# A nanobody against a helical face of a Cellvibrionales protein

A lone histidine sits among the leucines, phenylalanines and glutamate and aspartate residues of this site. The target is a PII-uridylyltransferase/glutamine-synthetase adenylyltransferase domain-containing protein from Cellvibrionales, possibly just one domain of it. Nothing here has been assayed: every structure and every effect on binding is a model's prediction.

Target sequence: MRARMRSELTAQKDNATRFDLKRDPGGIVDIEFVVQFLVLAHADEFPSLTKWSDVIRLLEALGQKLLISPADASALSEAYLAYRGAIHVLTLEGLGPRVSDAAYSSQREQVRRVAESLLPGL

Starting nanobody: QVQLQESGGGLVQAGGSLRLSCAASGYTFSIGLVGWYRQAPGKEREFVAAISRSGGTLYADSVKGRFTISRDNAKNTVYLQMNSLKPEDTAVYYCAAHLRRGLPKLYWGQGTQVTVSS

Folding the sequences together gives this model.
Amino acid sequence: MRARMRSELTAQKDNATRFDLKRDPGGIVDIEFVVQFLVLAHADEFPSLTKWSDVIRLLEALGQKLLISPADASALSEAYLAYRGAIHVLTLEGLGPRVSDAAYSSQREQVRRVAESLLPGL
Amino acid sequence: QVQLQESGGGLVQAGGSLRLSCAASGYTFSIGLVGWYRQAPGKEREFVAAISRSGGTLYADSVKGRFTISRDNAKNTVYLQMNSLKPEDTAVYYCAAHLRRGLPKLYWGQGTQVTVSS
Repeated sequence: MRARMRSELTAQKDNATRFDLKRDPGGIVDIEFVVQFLVLAHADEFPSLTKWSDVIRLLEALGQKLLISPADASALSEAYLAYRGAIHVLTLEGLGPRVSDAAYSSQREQVRRVAESLLPGL
Repeated sequence: QVQLQESGGGLVQAGGSLRLSCAASGYTFSIGLVGWYRQAPGKEREFVAAISRSGGTLYADSVKGRFTISRDNAKNTVYLQMNSLKPEDTAVYYCAAHLRRGLPKLYWGQGTQVTVSS
């Protein structure tokens, strides 16, 4: 587990083929966007949503209130934790928040699908 | 029926300012969440800022500190003050309102062009 995770984190040197865990589509910023948007959209009905600043607790609450599906809440939570864990390891090794463009493909797709539901196509 | 109408777009030099307005008209109703989105040529529409009925705000990182969203509920209008504009801010800006509780769904205006020259 740790050795495999480290190999995936110390990605190919080709910058054009890297995934930025924070800012690229499917990354942390998208998860935080979904959470903050849903909290803002529903705080009138569920004022308790404004008490929390922790992304994981907010995803749990949003799923429990069915403001997103519980499966999507779980998927975003797992992706968020995985990305934060990966960034922590990269930081300890003096590296930026970029990994192989093949890494986290399933998590990235799940996050992108949920995030796109808030931005309907033209 | 409800209509959203953006105004205030135009051409401005880098470093300049613009103020966008989004007015709702038609049947009287409470506007809940209102947001601004933008779309540059060849790119996907992206979130800019949102304001809730109670005045809570949310900003994209790319505009935080430069843009301010506000609302005047008596006029049923939301504003986006855009300062320190950059060429990267060039886009069609859309206002959108979330009019239903439960599932997130946004109702869009027609858009207003903002062009920032260097």

Numbering runs sequentially along each chain, not by an antibody scheme. All mutations are in the nanobody, and each variant is built on and compared with the incumbent, the best design so far.

## The three binding loops

The first variant combines S54D and G56S in CDR2 with H98L in CDR3. The starting nanobody has no reliable placement on the target, so the old residues have no known partners. The variant scores below the start and is dropped. It cannot be placed reliably either, leaving no contacts to explain the result.

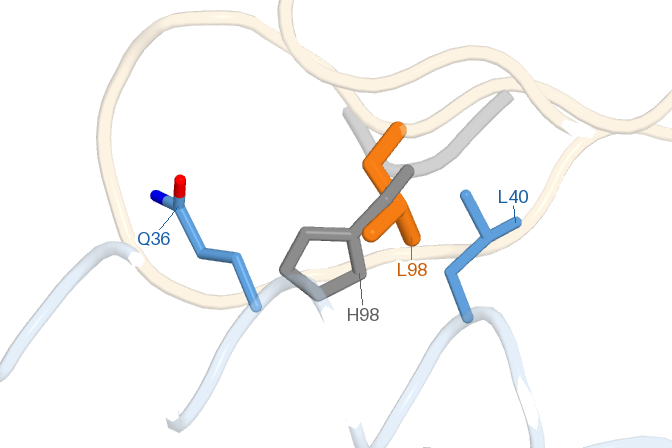
H98L is overlaid near target Q36 and L40, with the old side chain gray, the new one orange and target residues blue. These views use one predicted model apiece and draw its polar contacts as dashes; some don't hold up in repeat predictions, and the text doesn't count them.

Next come G32K in CDR1 and H98Y, again replacing residues without known partners. This variant is predicted to bind far more tightly and becomes the incumbent. K32 rests on target A41 and forms salt bridges with target D44 and E45. Y98 lies against target F37, A41 and L118, and both touches and hydrogen-bonds to the histidine, H42. A cation beside acids and a hydroxyl-bearing ring in a mostly apolar patch are both plausible gains, and the credit cannot be divided.

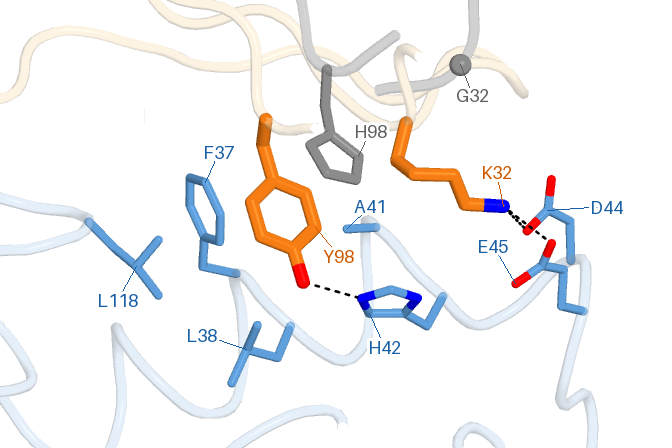
H98Y and G32K are shown with target F37, A41, H42, D44, E45 and L118.

S52L, L103Y and P104S replace a CDR2 serine touching target L40, a CDR3 leucine with no steady partner, and a proline against target L118. Together they are predicted to be very harmful. The binder loses its defined position, perhaps through crowding at 52 or a looser CDR3 without the proline.

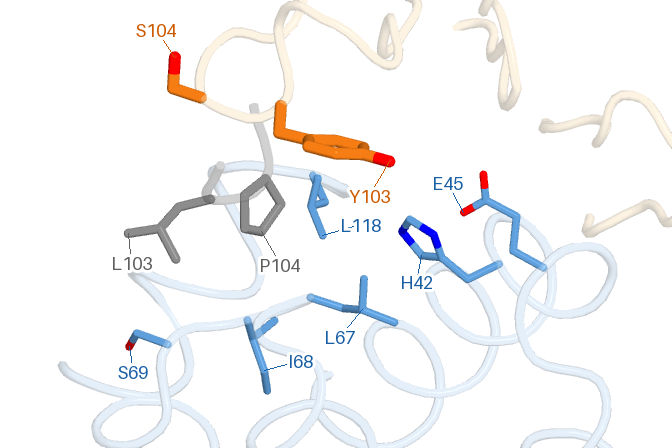
L103Y and P104S are overlaid near target H42, I68 and L118.

## Around target H42 and its acidic neighbours

R100E and G102F alter CDR3 residues that only graze target H42 and L66, respectively. The pair is predicted to weaken binding. Neither new side chain holds a contact, and a glutamate may be unwelcome near target E45.

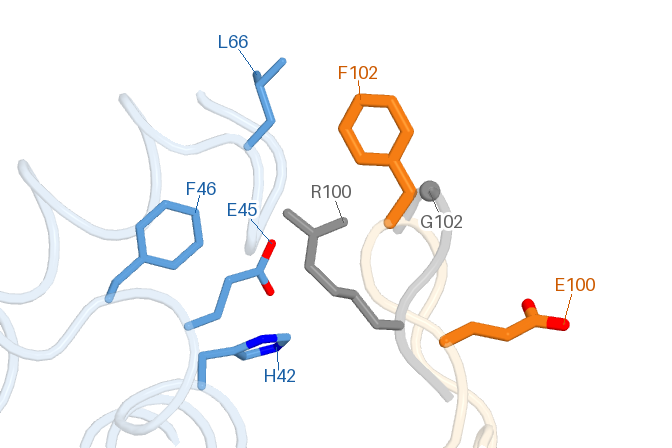
R100E and G102F appear with target H42, E45, F46 and L66.

K32G removes the lysine that bridges to target D44 and E45, while R100I replaces the arginine brushing target H42. The variant scores far below the incumbent. No dependable complex remains even with Y98 present, which suggests that one or both positive charges matter beside this acidic patch.

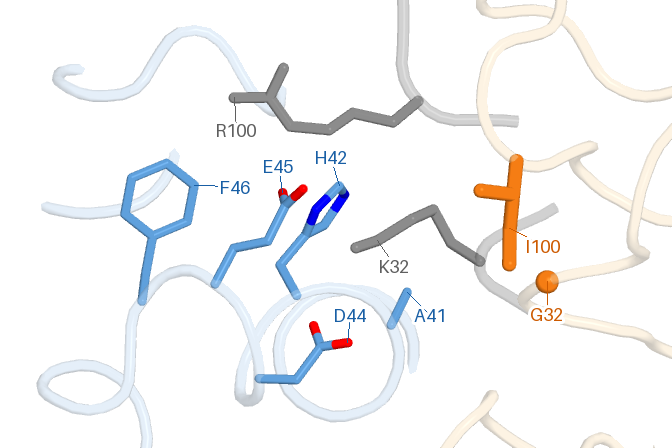
K32G and R100I are overlaid near target A41, H42, D44 and E45.

T57D changes a CDR2 threonine at the edge of target L40, and Y98G deletes the ring that meets target F37, A41, H42 and L118. Binding is predicted to weaken sharply. The placement becomes uncertain, probably because glycine leaves that patch uncovered, though the added acid may contribute.

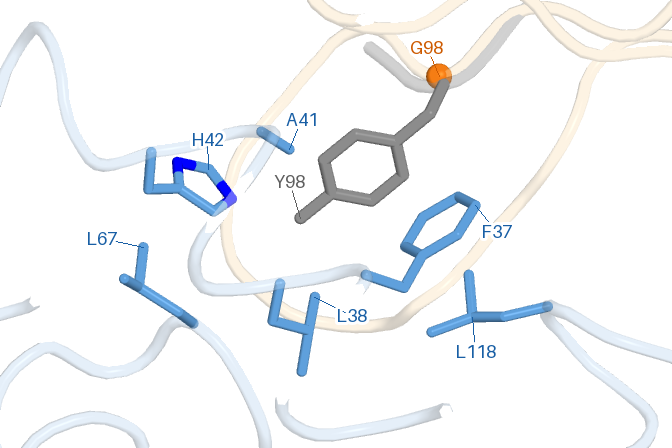
Y98G is overlaid near target F37, A41, H42 and L118.

## CDR2 and the face around target L40

S52D and G102D put aspartates where the binder rests on target L40 and skims target L66. The result is predicted to be strongly harmful. The model cannot settle on a complex, plausibly because a carboxylate beside a leucine loses water without gaining a partner.

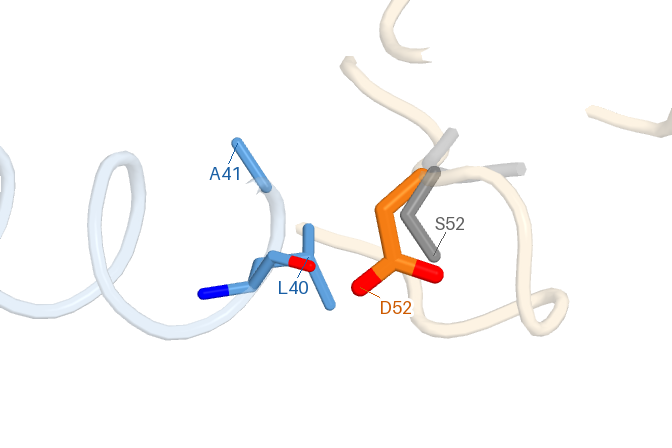
S52D is overlaid near target L40 and A41.

S52P, Y98S and L103P change the contact with target L40, the tyrosine at target H42, and an unengaged leucine. This combination scores far below the incumbent and yields no trustworthy placement. Serine keeps a hydroxyl at 98 but lacks the ring's reach and surface, and proline may also distort CDR2.

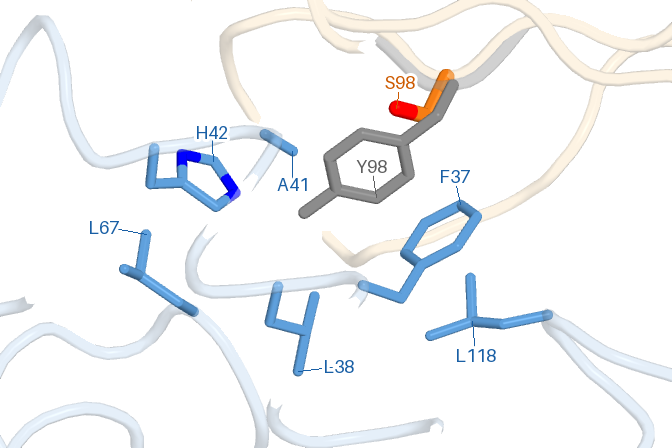
Y98S is overlaid near target F37, A41, H42 and L118.

L103P recurs with S54R; neither old residue has a steady target contact. Predicted to bind more tightly, this variant becomes the incumbent. R54 lies against target D44 and forms a salt bridge with it, while P103 stays clear of the target. The charge pair is the visible explanation, although proline could help by stiffening CDR3.

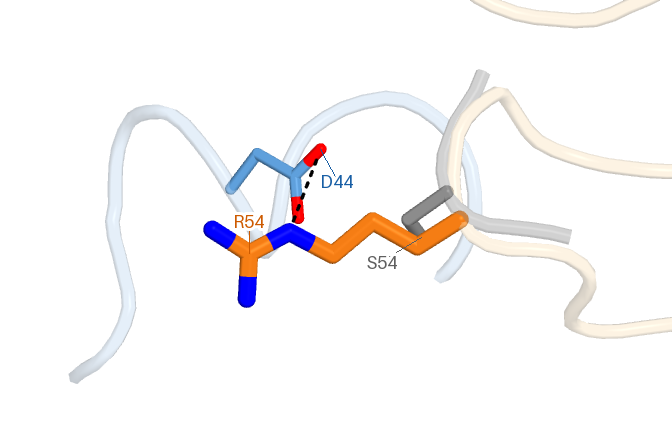
S54R is shown with target D44.

S52G removes the side chain touching target L40, and L58V shortens a CDR2 leucine lying across target F33, Q36 and F37. The variant is predicted to bind much more weakly. Its position is no longer defined, possibly because both mutations take material from the same face.

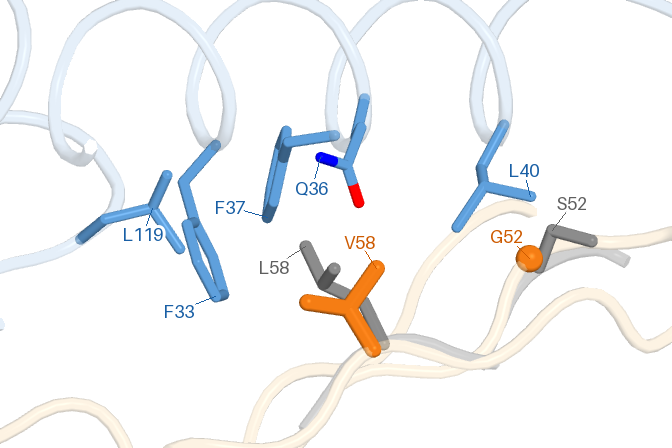
L58V and S52G are overlaid near target F33, Q36, F37 and L40.

R54V, L58V and G102S alter the salt bridge to target D44, the same leucine, and a glycine whose backbone hydrogen-bonds to that of target L66 in this incumbent. The score falls far below the incumbent's. V54 hardly reaches D44, V58 trades target F37 for L40, and S102 holds no contact. Binder D61 also loses a salt bridge to target R23. New bridges from K32 to target D44 and from R100 to target E45 apparently cannot offset these losses.

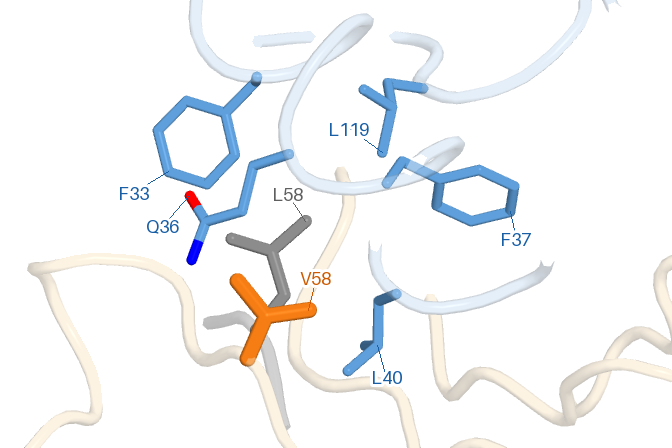
L58V is shown with target F33, Q36, F37, L40 and L119.

## The patch around target F37

T57V, L58I and Y98F are conservative changes to the threonine grazing target L40, the leucine on target F33, Q36 and F37, and the tyrosine bonded to target H42. They are predicted to weaken binding greatly. V57 still only skims L40, and I58, like valine, exchanges F37 for L40. F98 keeps target F37, L38, A41 and L118 but loses H42 altogether. The missing hydroxyl and the earlier branching at 58 are both likely costs.

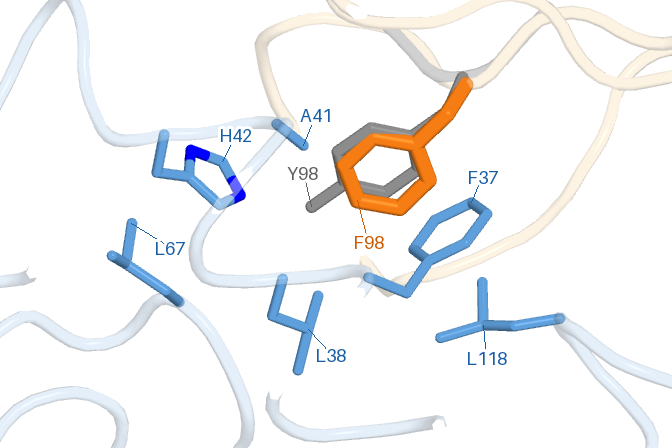
Y98F is shown with target F37, L38, A41, H42 and L118.

In CDR1, K32D reverses the charge paired with target E45, and L33A trims a leucine touching target F37 and A41. The pair is predicted to be severely harmful. No reliable complex forms, as might be expected from acid facing acid beside a newly opened gap.

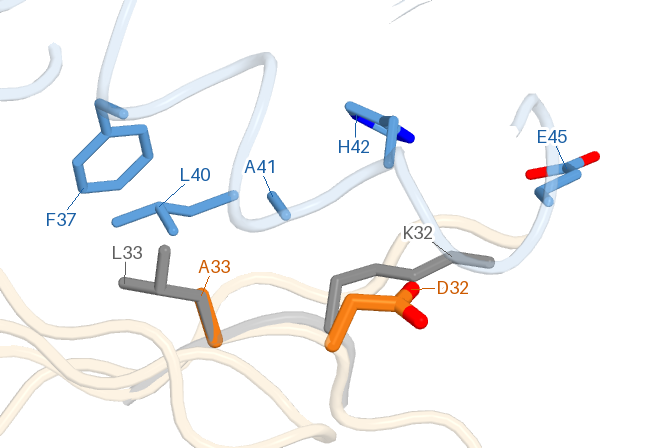
L33A and K32D are overlaid near target F37, A41 and E45.

## CDR3 and the target's 66–69 loop

F29S, Y59R and G102I replace an unengaged CDR1 phenylalanine, a CDR2 tyrosine grazing target F33, and the glycine bonded to the backbone of target L66. The variant scores above the incumbent and takes its place. S29 and R59 engage no more than their predecessors, but I102 settles against target L66 and S69. R100 gains a salt bridge to target E45, while binder D61 loses its bridge to target R23. Isoleucine may fit this loop where phenylalanine, aspartate and serine do not, though no variant isolates it.

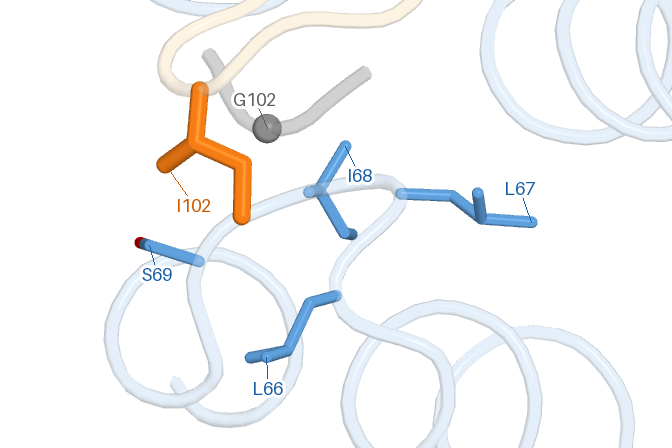
G102I is shown with target L66, L67, I68 and S69.

S52A and P104L change the serine on target L40 and the proline against target I68 and L118. Much weaker binding is predicted. A52 keeps L40, but L104 turns to target F37 and H42. Binder Y37 loses its hydrogen bond and packing with target L118, and binder L33 leaves target L40. Despite new contacts from binder K32, F47 and R53, the larger residue at 104 seems to unseat the interface.

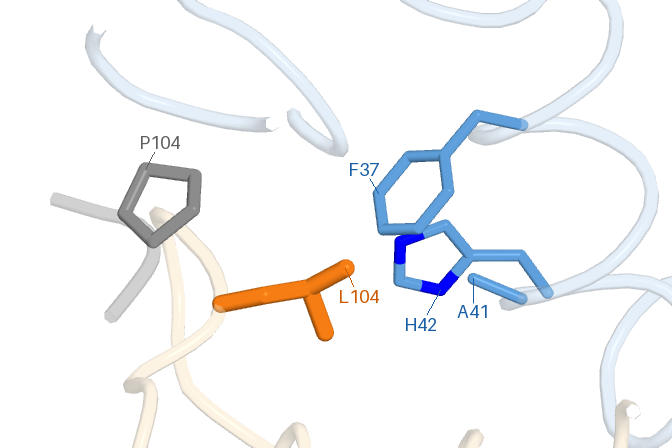
P104L is overlaid near target F37, A41 and H42.

## CDR1 and its partners near target A41

K32R changes the lysine that touches target A41 and H42 and pairs with target E45; L58V again shortens the leucine on target F33, Q36 and F37. The variant scores far below the incumbent. R32 keeps the lysine's partners, whereas V58 again exchanges F37 for L40. That points toward position 58, without clearing the arginine.

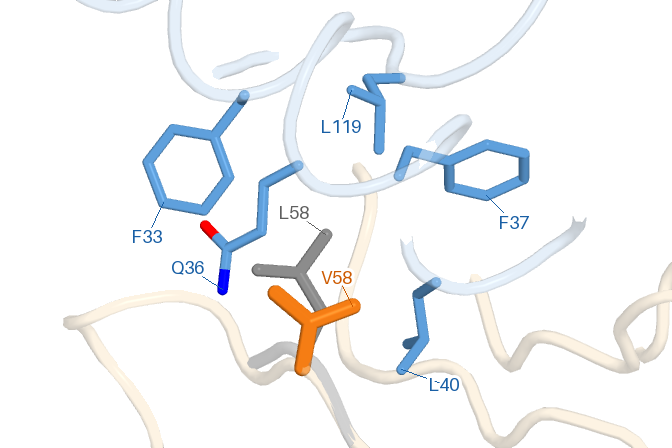
L58V appears with target F33, Q36, F37, L40 and L119.

K32R, at the same lysine, is next paired with Y98D, which replaces the ring spanning target F37, L38, A41, H42 and L118. These mutations are predicted to be very harmful. The placement becomes unreliable. Because R32 stays docked in the previous variant, a short acid in this largely apolar patch is the likelier cause.

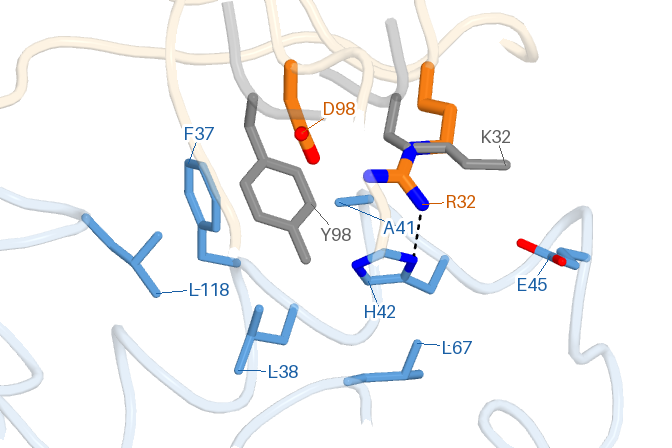
Y98D and K32R are shown with target F37, A41, H42, E45 and L118.

L33R and Y98E put charges in place of the leucine on target F37, L40 and A41 and the tyrosine at target H42. The variant is predicted to bind far more weakly. The nanobody docks differently, with R33 just brushing target L66 and E98 holding no contact, probably because burying these charges in the original arrangement costs too much.

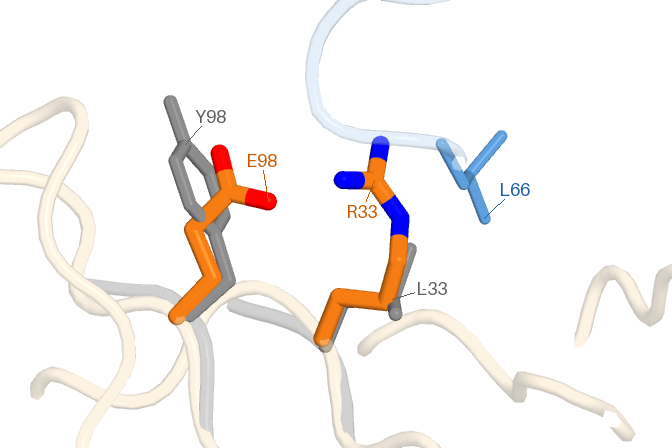
Y98E and L33R are overlaid near target L66.

## What the site asks of a binder

The best design carries F29S, G32K, S54R, Y59R, H98Y, G102I and L103P. It scores far above the start, and its interface is predicted with confidence.

Final nanobody: QVQLQESGGGLVQAGGSLRLSCAASGYTSSIKLVGWYRQAPGKEREFVAAISRRGGTLRADSVKGRFTISRDNAKNTVYLQMNSLKPEDTAVYYCAAYLRRIPPKLYWGQGTQVTVSS

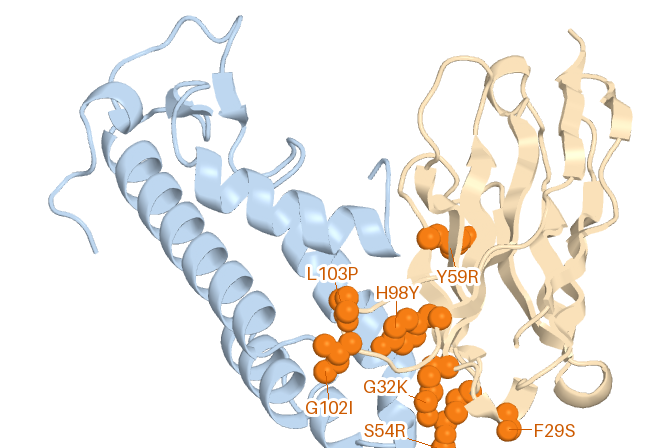
The final complex shows the target in pale blue and the binder in pale orange, with side chains that differ from the start as orange spheres.

Every variant changes several residues, so preferences at single positions are inferences. The predictions favor an apolar centre around target F37: tyrosine at binder position 98, with its hydrogen bond to target H42, and leucines at 33 and 58. At the rim they favor positive side chains, with K32 and R100 facing target E45, and R53 and R54 facing target D44.

They also favor serine at 52 against target L40, isoleucine at 102 against target L66 and S69, and proline at 104 against target I68 and L118. Binder L106 and the framework residues Y37, E46 and F47 hold the target's end, from L118 to L122.

The changes to avoid, on these predictions, are acids facing the acidic rim, charges in the apolar centre, valine or isoleucine at 58, and any loss of the ring or hydroxyl at 98.